# Interface replacements in a minibinder against a Lar family protein

The target is a Lar family restriction alleviation protein from Bacteroidota.

Target sequence: MNFCPVCGYPLGDYNPWGDDGNTPTYNICPCCGVEWGNEDYTPESRMEYRNKWIAGGAKWFDPQKKPANWNLEEQLKNIAYETDR

Starting minibinder: SEALRILRREFSKREAERILQALRKIAEKVRGNREIAVRLGKQVLRNGLRKSKKKMSEEEIERLLERVERYL

Modelled complex:
Amino acid sequence: MNFCPVCGYPLGDYNPWGDDGNTPTYNICPCCGVEWGNEDYTPESRMEYRNKWIAGGAKWFDPQKKPANWNLEEQLKNIAYETDR
Amino acid sequence: SEALRILRREFSKREAERILQALRKIAEKVRGNREIAVRLGKQVLRNGLRKSKKKMSEEEIERLLERVERYL
């Protein structure tokens, strides 16, 4: 199970940084709008993008993908688990 | 920079800076593989157009990429 490294959006089998984790796709997360490989290249840039996105109201880049009863804090738990690994 | 000036004709300052950052990363990571660099560079420009709600033909995108790449 893969997640967006910025916002924790679930990606299933899709790895936004490629199968080896080091070949970024330059696709856009439908939730936070990050361009994988660019704005999430370092841990610092991931945090910076995340903080700006949250401060801006955590708006969805592609609102059609937003689940009913979506909860920001629950989704962000996916990031803490992933970074601990 | 000249690359930023070219991008600013089409994009806001924020988007132009974001695009330029991505193009520089691609150039460094795939140095020596022009076909891959062009493919990813076009993707980055398409992303910028989508985020800016702008449209360009593929020919215009390719031309813009060529102009910017001279100054990366």
């Amino acid at each position: 199970m893969n997640f967006c490294p910025v916002c924790g959006y679930p990606l299933g089998d899709y790895n936004p940084w490629g199968d080896d984790g080091n070949t970024p796709t330059y696709n856009i997360c439908p939730c936070c709008g990050v361009e994988w490989g660019n704005e999430d290249y370092t841990p610092e840039s991931r945090m910076e993008y995340r903080n700006k996105w949250i401060a801006g109201g955590a708006k969805w880049f592609d609102p059609q993908k937003k689940p009913a009863n979506w909860n920001l804090e629950e989704q962000l738990k996916n990031i803490a688990y992933e970074t601990d690994r | 920079s000249e690359a930023l000036r070219i991008l600013r004709r089409e994009f806001s300052k924020r988007e132009a800076e974001r695009i330029l950052q991505a193009l520089r990363k691609i150039a460094e990571k795939v140095r020596g593989n022009r076909e891959i660099a062009v493919r990813l560079g076009k993707q980055v420009l398409r992303n910028g157009l989508r985020k800016s709600k702008k449209k360009m033909s593929e020919e215009e995108i390719e031309r813009l990429l060529e102009r910017v790449e001279r100054y990366l």

Both the structures and the effect of each sequence change are inferred from computational predictions rather than measured.

## Helix 2 beside target N38 and Y41

The first design makes two replacements, K25Y/K29T, in helix 2 of the starting minibinder, which is the initial template. Binder K25 lies against target N38 and Y41, while binder K29 hydrogen bonds to the backbone of target N22 and touches P24. In the prediction, the variant looks like a worse binder than the template. Its placement on the target is uncertain, and the effects of the two replacements cannot be separated.

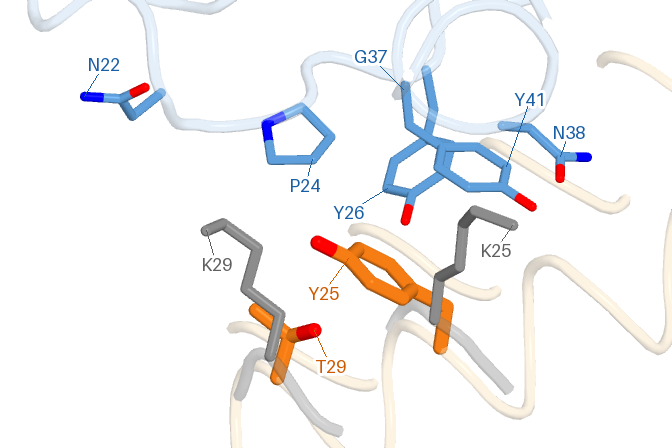
K25Y/K29T with target N22, P24, N38 and Y41, showing the old side chains in gray, the new ones in orange and target residues in blue. The close-ups each come from a single predicted structure, whose polar contacts are dashed; the description keeps to bonds found in a majority of the models.

K25L changes only the lysine that rests on target N38 and Y41. The modeled complex suggests that this loosens binding relative to the template. No reliable pose emerges, but in this background the lysine's reach or charge may be useful.

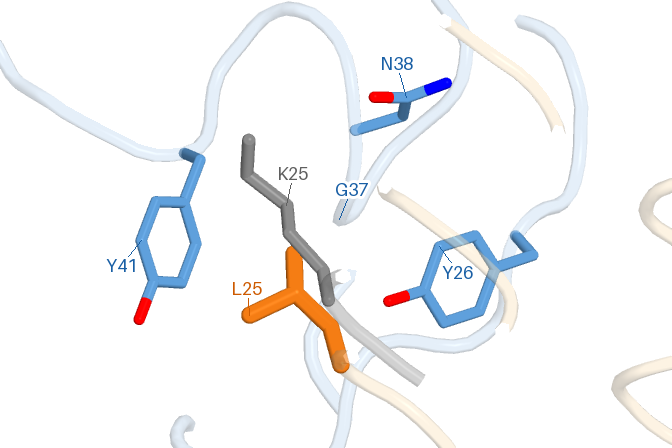
K25L beside target Y26, G37, N38 and Y41.

## Around target Y26

V44E puts an acid in helix 3, replacing a valine that contacts target Y26. By prediction, this variant may well bind far less tightly than the template. The glutamate's contacts are unresolved, though burying a charge against an aromatic ring is likely to be costly.

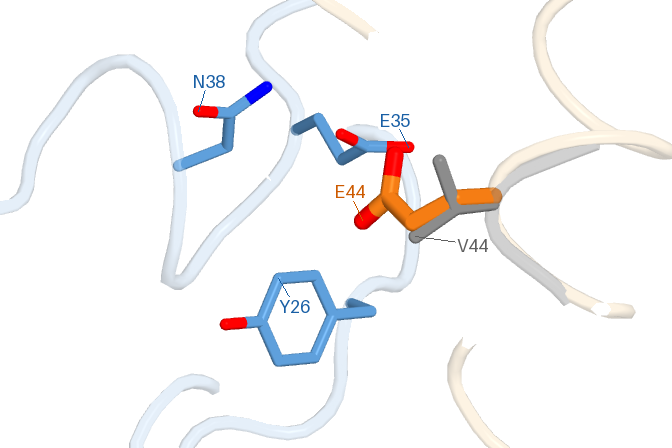
V44E laid onto the template's pose, with target Y26, E35 and N38.

A22F/I26V alters helix 2, where binder A22 touches target N38 and binder I26 touches target Y26. In this model, the pair appears to leave the binder far worse at binding, with no dependable docking position. Phenylalanine may crowd the alanine's site, valine may withdraw support from the tyrosine, or both.

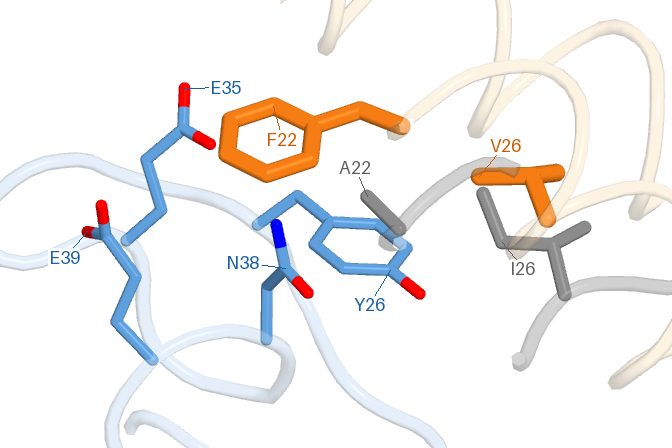
A22F/I26V with target Y26, E35, N38 and E39.

V44L exchanges the valine against target Y26 for a larger hydrophobic residue. The variant looks like a far worse binder than the template in the prediction, and its pose is unclear. Because leucine and glutamate both fare badly, the site probably requires a compact shape that hydrophobicity alone does not supply.

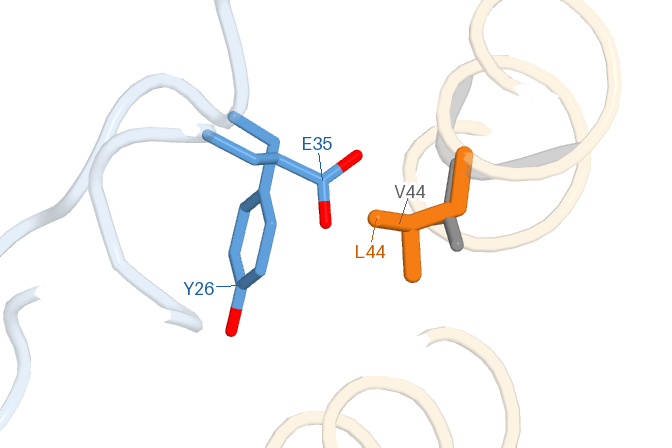
V44L superimposed on the template's pose, near target Y26 and E35.

L40D replaces a helix 3 leucine, also in contact with target Y26, with a short acidic residue. The modeled complex suggests much tighter binding, and this design becomes the template. Binder D40 still touches target Y26, and binder K29 gains a further hydrogen bond to target N22. Aspartate may suit a partly exposed site or offset the binder's positive charge, but the contacts do not fully explain so large a gain.

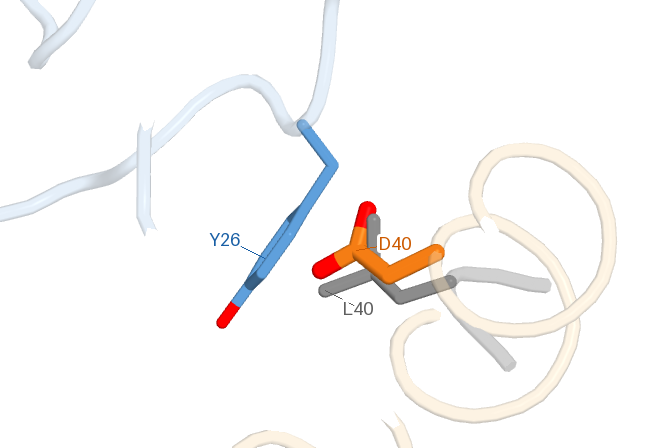
L40D next to target Y26.

## The polar patch at target E35, N38 and E39

R18H/N47F changes both interface helices. In helix 2, R18 forms a salt bridge with target E35, makes a backbone hydrogen bond to N38 and touches E39. In helix 3, N47 hydrogen bonds to target E35 and the Y26 backbone, and lies against I28. The variant is predicted to bind far less tightly than the template and cannot be placed reliably. Phenylalanine cannot make the asparagine's side-chain hydrogen bonds, which is a plausible cause, although the histidine may contribute.

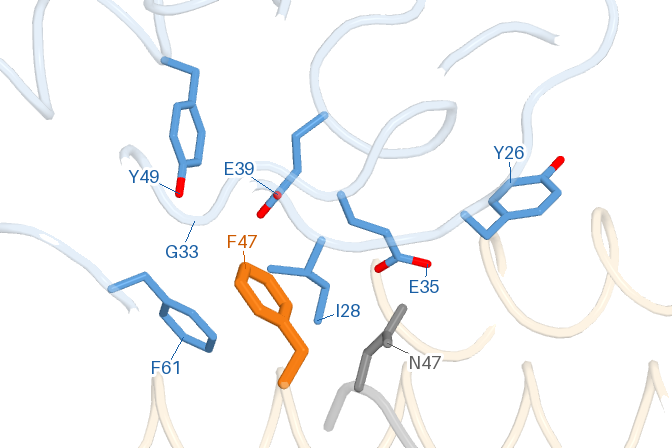
The N47F replacement, with target residues including Y26, I28, E35 and F61.

R18N/K25L replaces the arginine paired with target E35 and the lysine that, in this template, touches only target Y41. In this model, the pair appears to leave the binder better at binding, and both replacements are carried forward. Binder N18 gives up the salt bridge, keeps the backbone hydrogen bond, and adds hydrogen bonds to target N38 and E39. Binder L25 stays against target Y41, while binder K51 loses a hydrogen bond to the backbone of target G33. The new polar contacts may account for the gain. However, K25L was unfavorable alone only as tested before L40D, so neither replacement is isolated here.

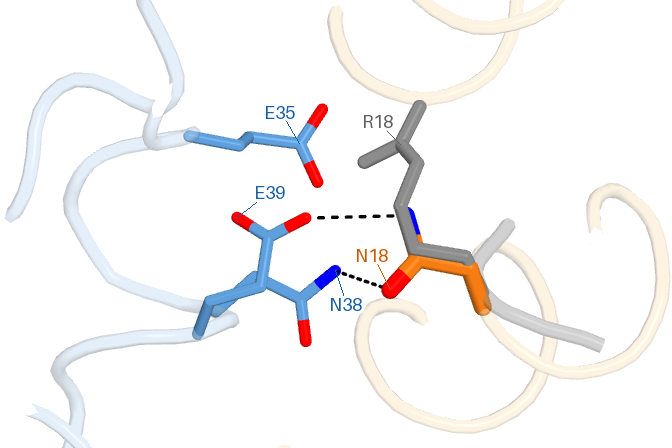
The R18N replacement beside target E35, N38 and E39.

Q21H/A22Y alters two helix 2 neighbors of target N38: the glutamine hydrogen bonds to it and the alanine sits against it. The computed variant looks like a far worse binder than the template and has no well-defined pose. As in the design containing A22F, a ring at position 22 may be too bulky, but neither design tests that alone.

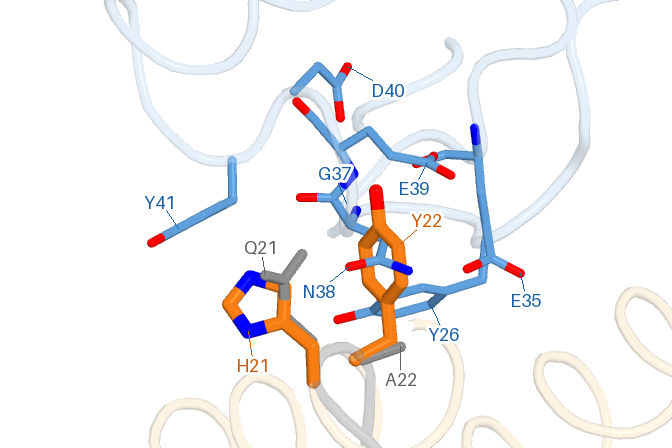
Q21H/A22Y laid onto the template's pose, with target residues including Y26, N38, E39 and Y41.

K51R replaces a helix 3 lysine that touches target I28 and F61 and forms a salt bridge with E39. The modeled complex suggests tighter binding, and the design becomes the template. Binder R51 keeps the contact with target F61, no longer touches I28, and pairs with E35 instead of E39. Its broad guanidinium group probably suits this acid, which lost its earlier salt bridge when binder R18 was replaced.

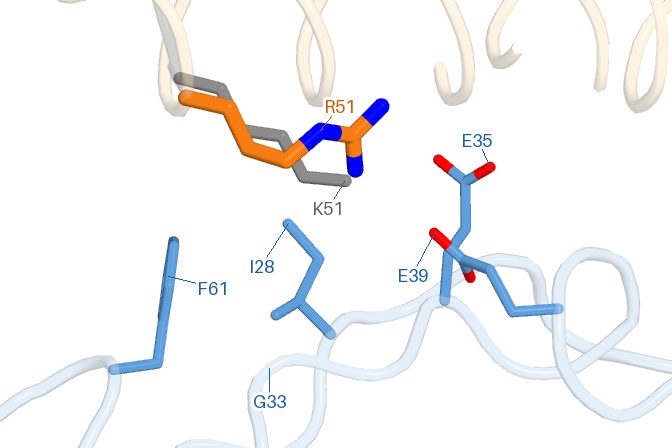
K51R with target I28, G33, E35, E39 and F61.

## The glutamines facing target Y26 and N38

Q43R puts a positive charge in place of a helix 3 glutamine that lies against target Y26. By prediction, this variant may well bind far less tightly than the template. The arginine still touches the tyrosine, while binder K29 loses its packing against target N22. Extra charge on an already basic binder may be unfavorable, but this small contact change does not explain the size of the loss.

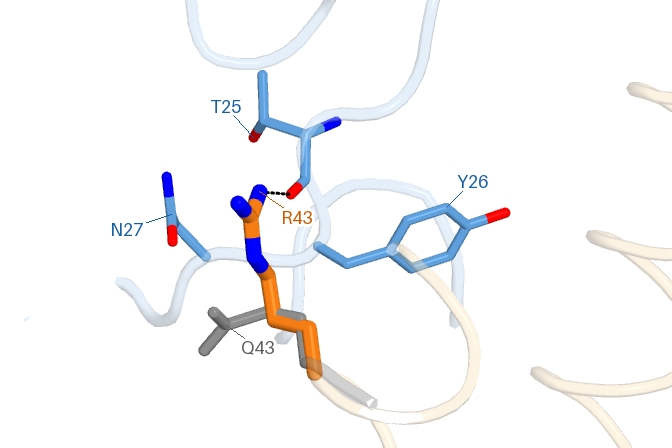
Q43R near target T25, Y26 and N27.

Q21M/D40L removes the amide that hydrogen bonds to target N38 and restores leucine beside target Y26. In this model, the binder appears far worse at binding, and its position is uncertain. Undoing L40D is a likely contributor, and methionine's inability to reproduce the glutamine's hydrogen bond may add to the loss.

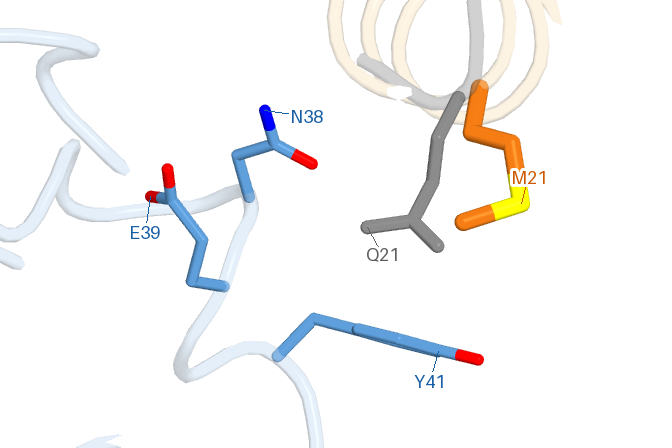
The Q21M replacement overlaid on the template's pose, with target N38, E39 and Y41.

Q21F exchanges that same hydrogen-bonding partner of target N38 for an aromatic residue. The variant looks like a far worse binder than the template in the prediction. Binder F21 rests on target Y41 instead, and binder K29 loses a hydrogen bond and its packing with target N22. The new aromatic contact apparently does not compensate for the lost polar ones.

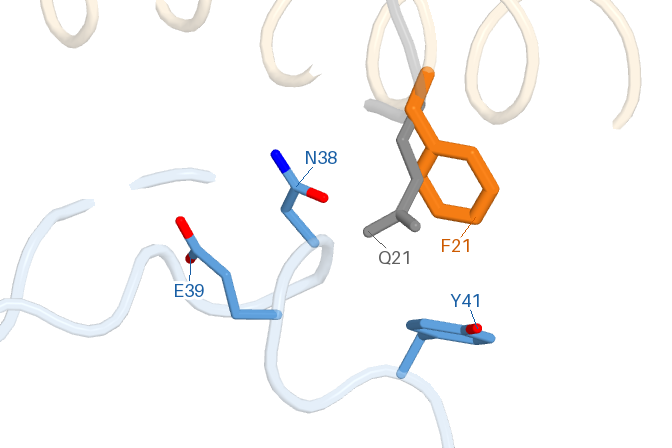
Q21F beside target N38, E39 and Y41.

## Helix 3 along target Y26, E35 and F61

R51H replaces the arginine that pairs with target E35 and touches F61. The modeled complex suggests much looser binding than the template's. No trustworthy contacts can be read, but histidine is shorter and mostly neutral, so it probably cannot maintain the salt bridge.

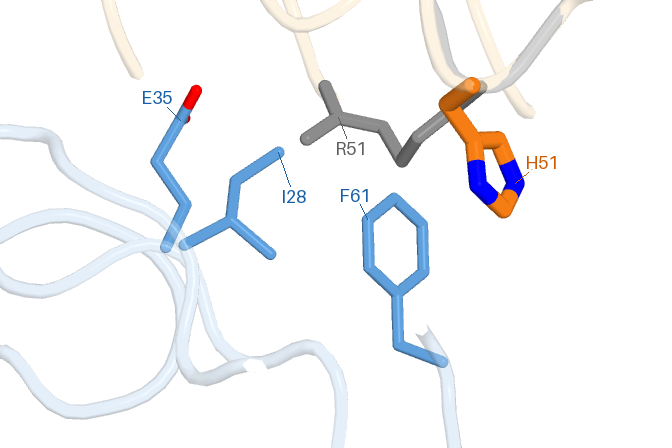
R51H laid onto the template's pose, with target I28, E35 and F61.

Q43F substitutes an aromatic ring for the glutamine against target Y26. This variant is expected to bind far less tightly than the template, and its pose is unresolved. Since arginine is also unfavorable here, the site may prefer a neutral polar side chain of moderate size.

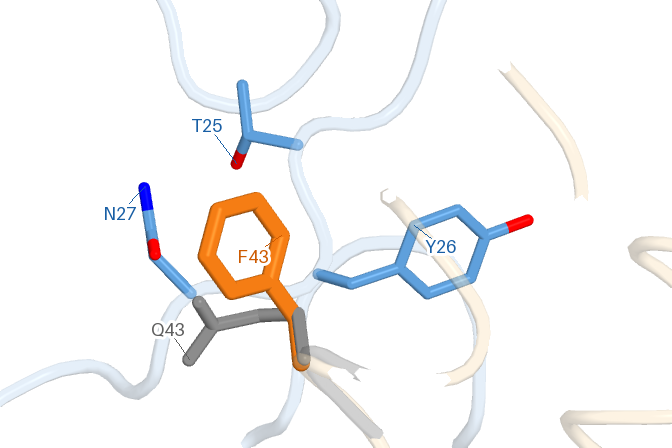
Q43F superimposed on the template's pose, near target T25, Y26 and N27.

V44R/R51V swaps the valine touching target Y26 with the arginine that contacts target E35 and F61. In this model, the swap appears to leave the binder far worse at binding, without a settled placement. A long charged residue at position 44 and a missing salt bridge at position 51 could each be responsible.

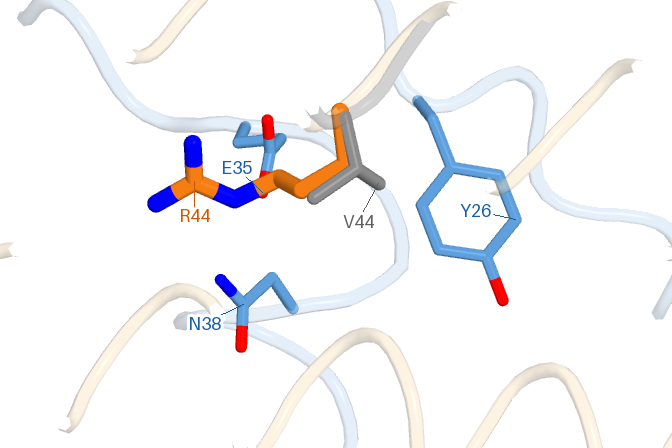
The V44R replacement overlaid on the template's pose, with target Y26, E35 and N38.

R51N puts a short neutral amide where the arginine reaches target E35 and F61. The computed variant looks like a far worse binder than the template. Its contacts are uncertain, but the result agrees with R51H in suggesting a need for length and positive charge.

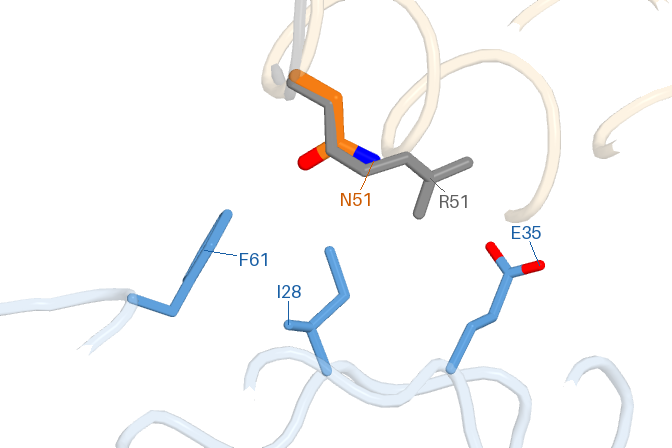
R51N laid onto the template's pose, beside target I28, E35 and F61.

## The whole interface

The best design carries R18N/K25L/L40D/K51R. It is predicted to bind far better than the starting minibinder, and its interface is modeled with confidence.

Final sequence: SEALRILRREFSKREAENILQALRLIAEKVRGNREIAVRDGKQVLRNGLRRSKKKMSEEEIERLLERVERYL

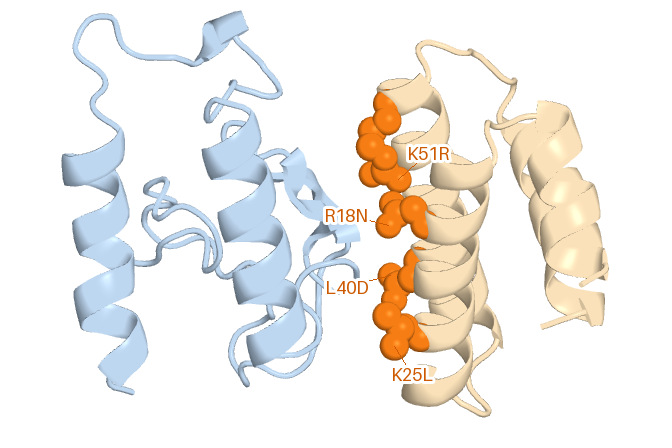
The final complex, with the target in pale blue, the binder in pale orange and the side chains that differ from the start as orange spheres.

The predictions favor a binder that surrounds target Y26 with modestly sized side chains: I26, a compact valine at 44, a neutral glutamine at 43, and aspartate rather than leucine at 40. Toward target N38 and E39, they favor hydrogen-bonding amides at binder positions 18 and 21, with a small A22 alongside and L25 against target Y41. The support for N18, A22, L25 and I26 comes only from paired replacements.

At binder position 51, the predictions favor a long positive side chain, preferably arginine, that reaches target E35 while lying on F61. Binder K29 and N47 hydrogen bond to the target backbone and binder R50 touches target F61, although none of these is tested alone. The changes to avoid, by prediction, are larger side chains at 43 or 44, phenylalanine at 21, short neutral residues at 51 and, less certainly, aromatic rings at 22 or 47.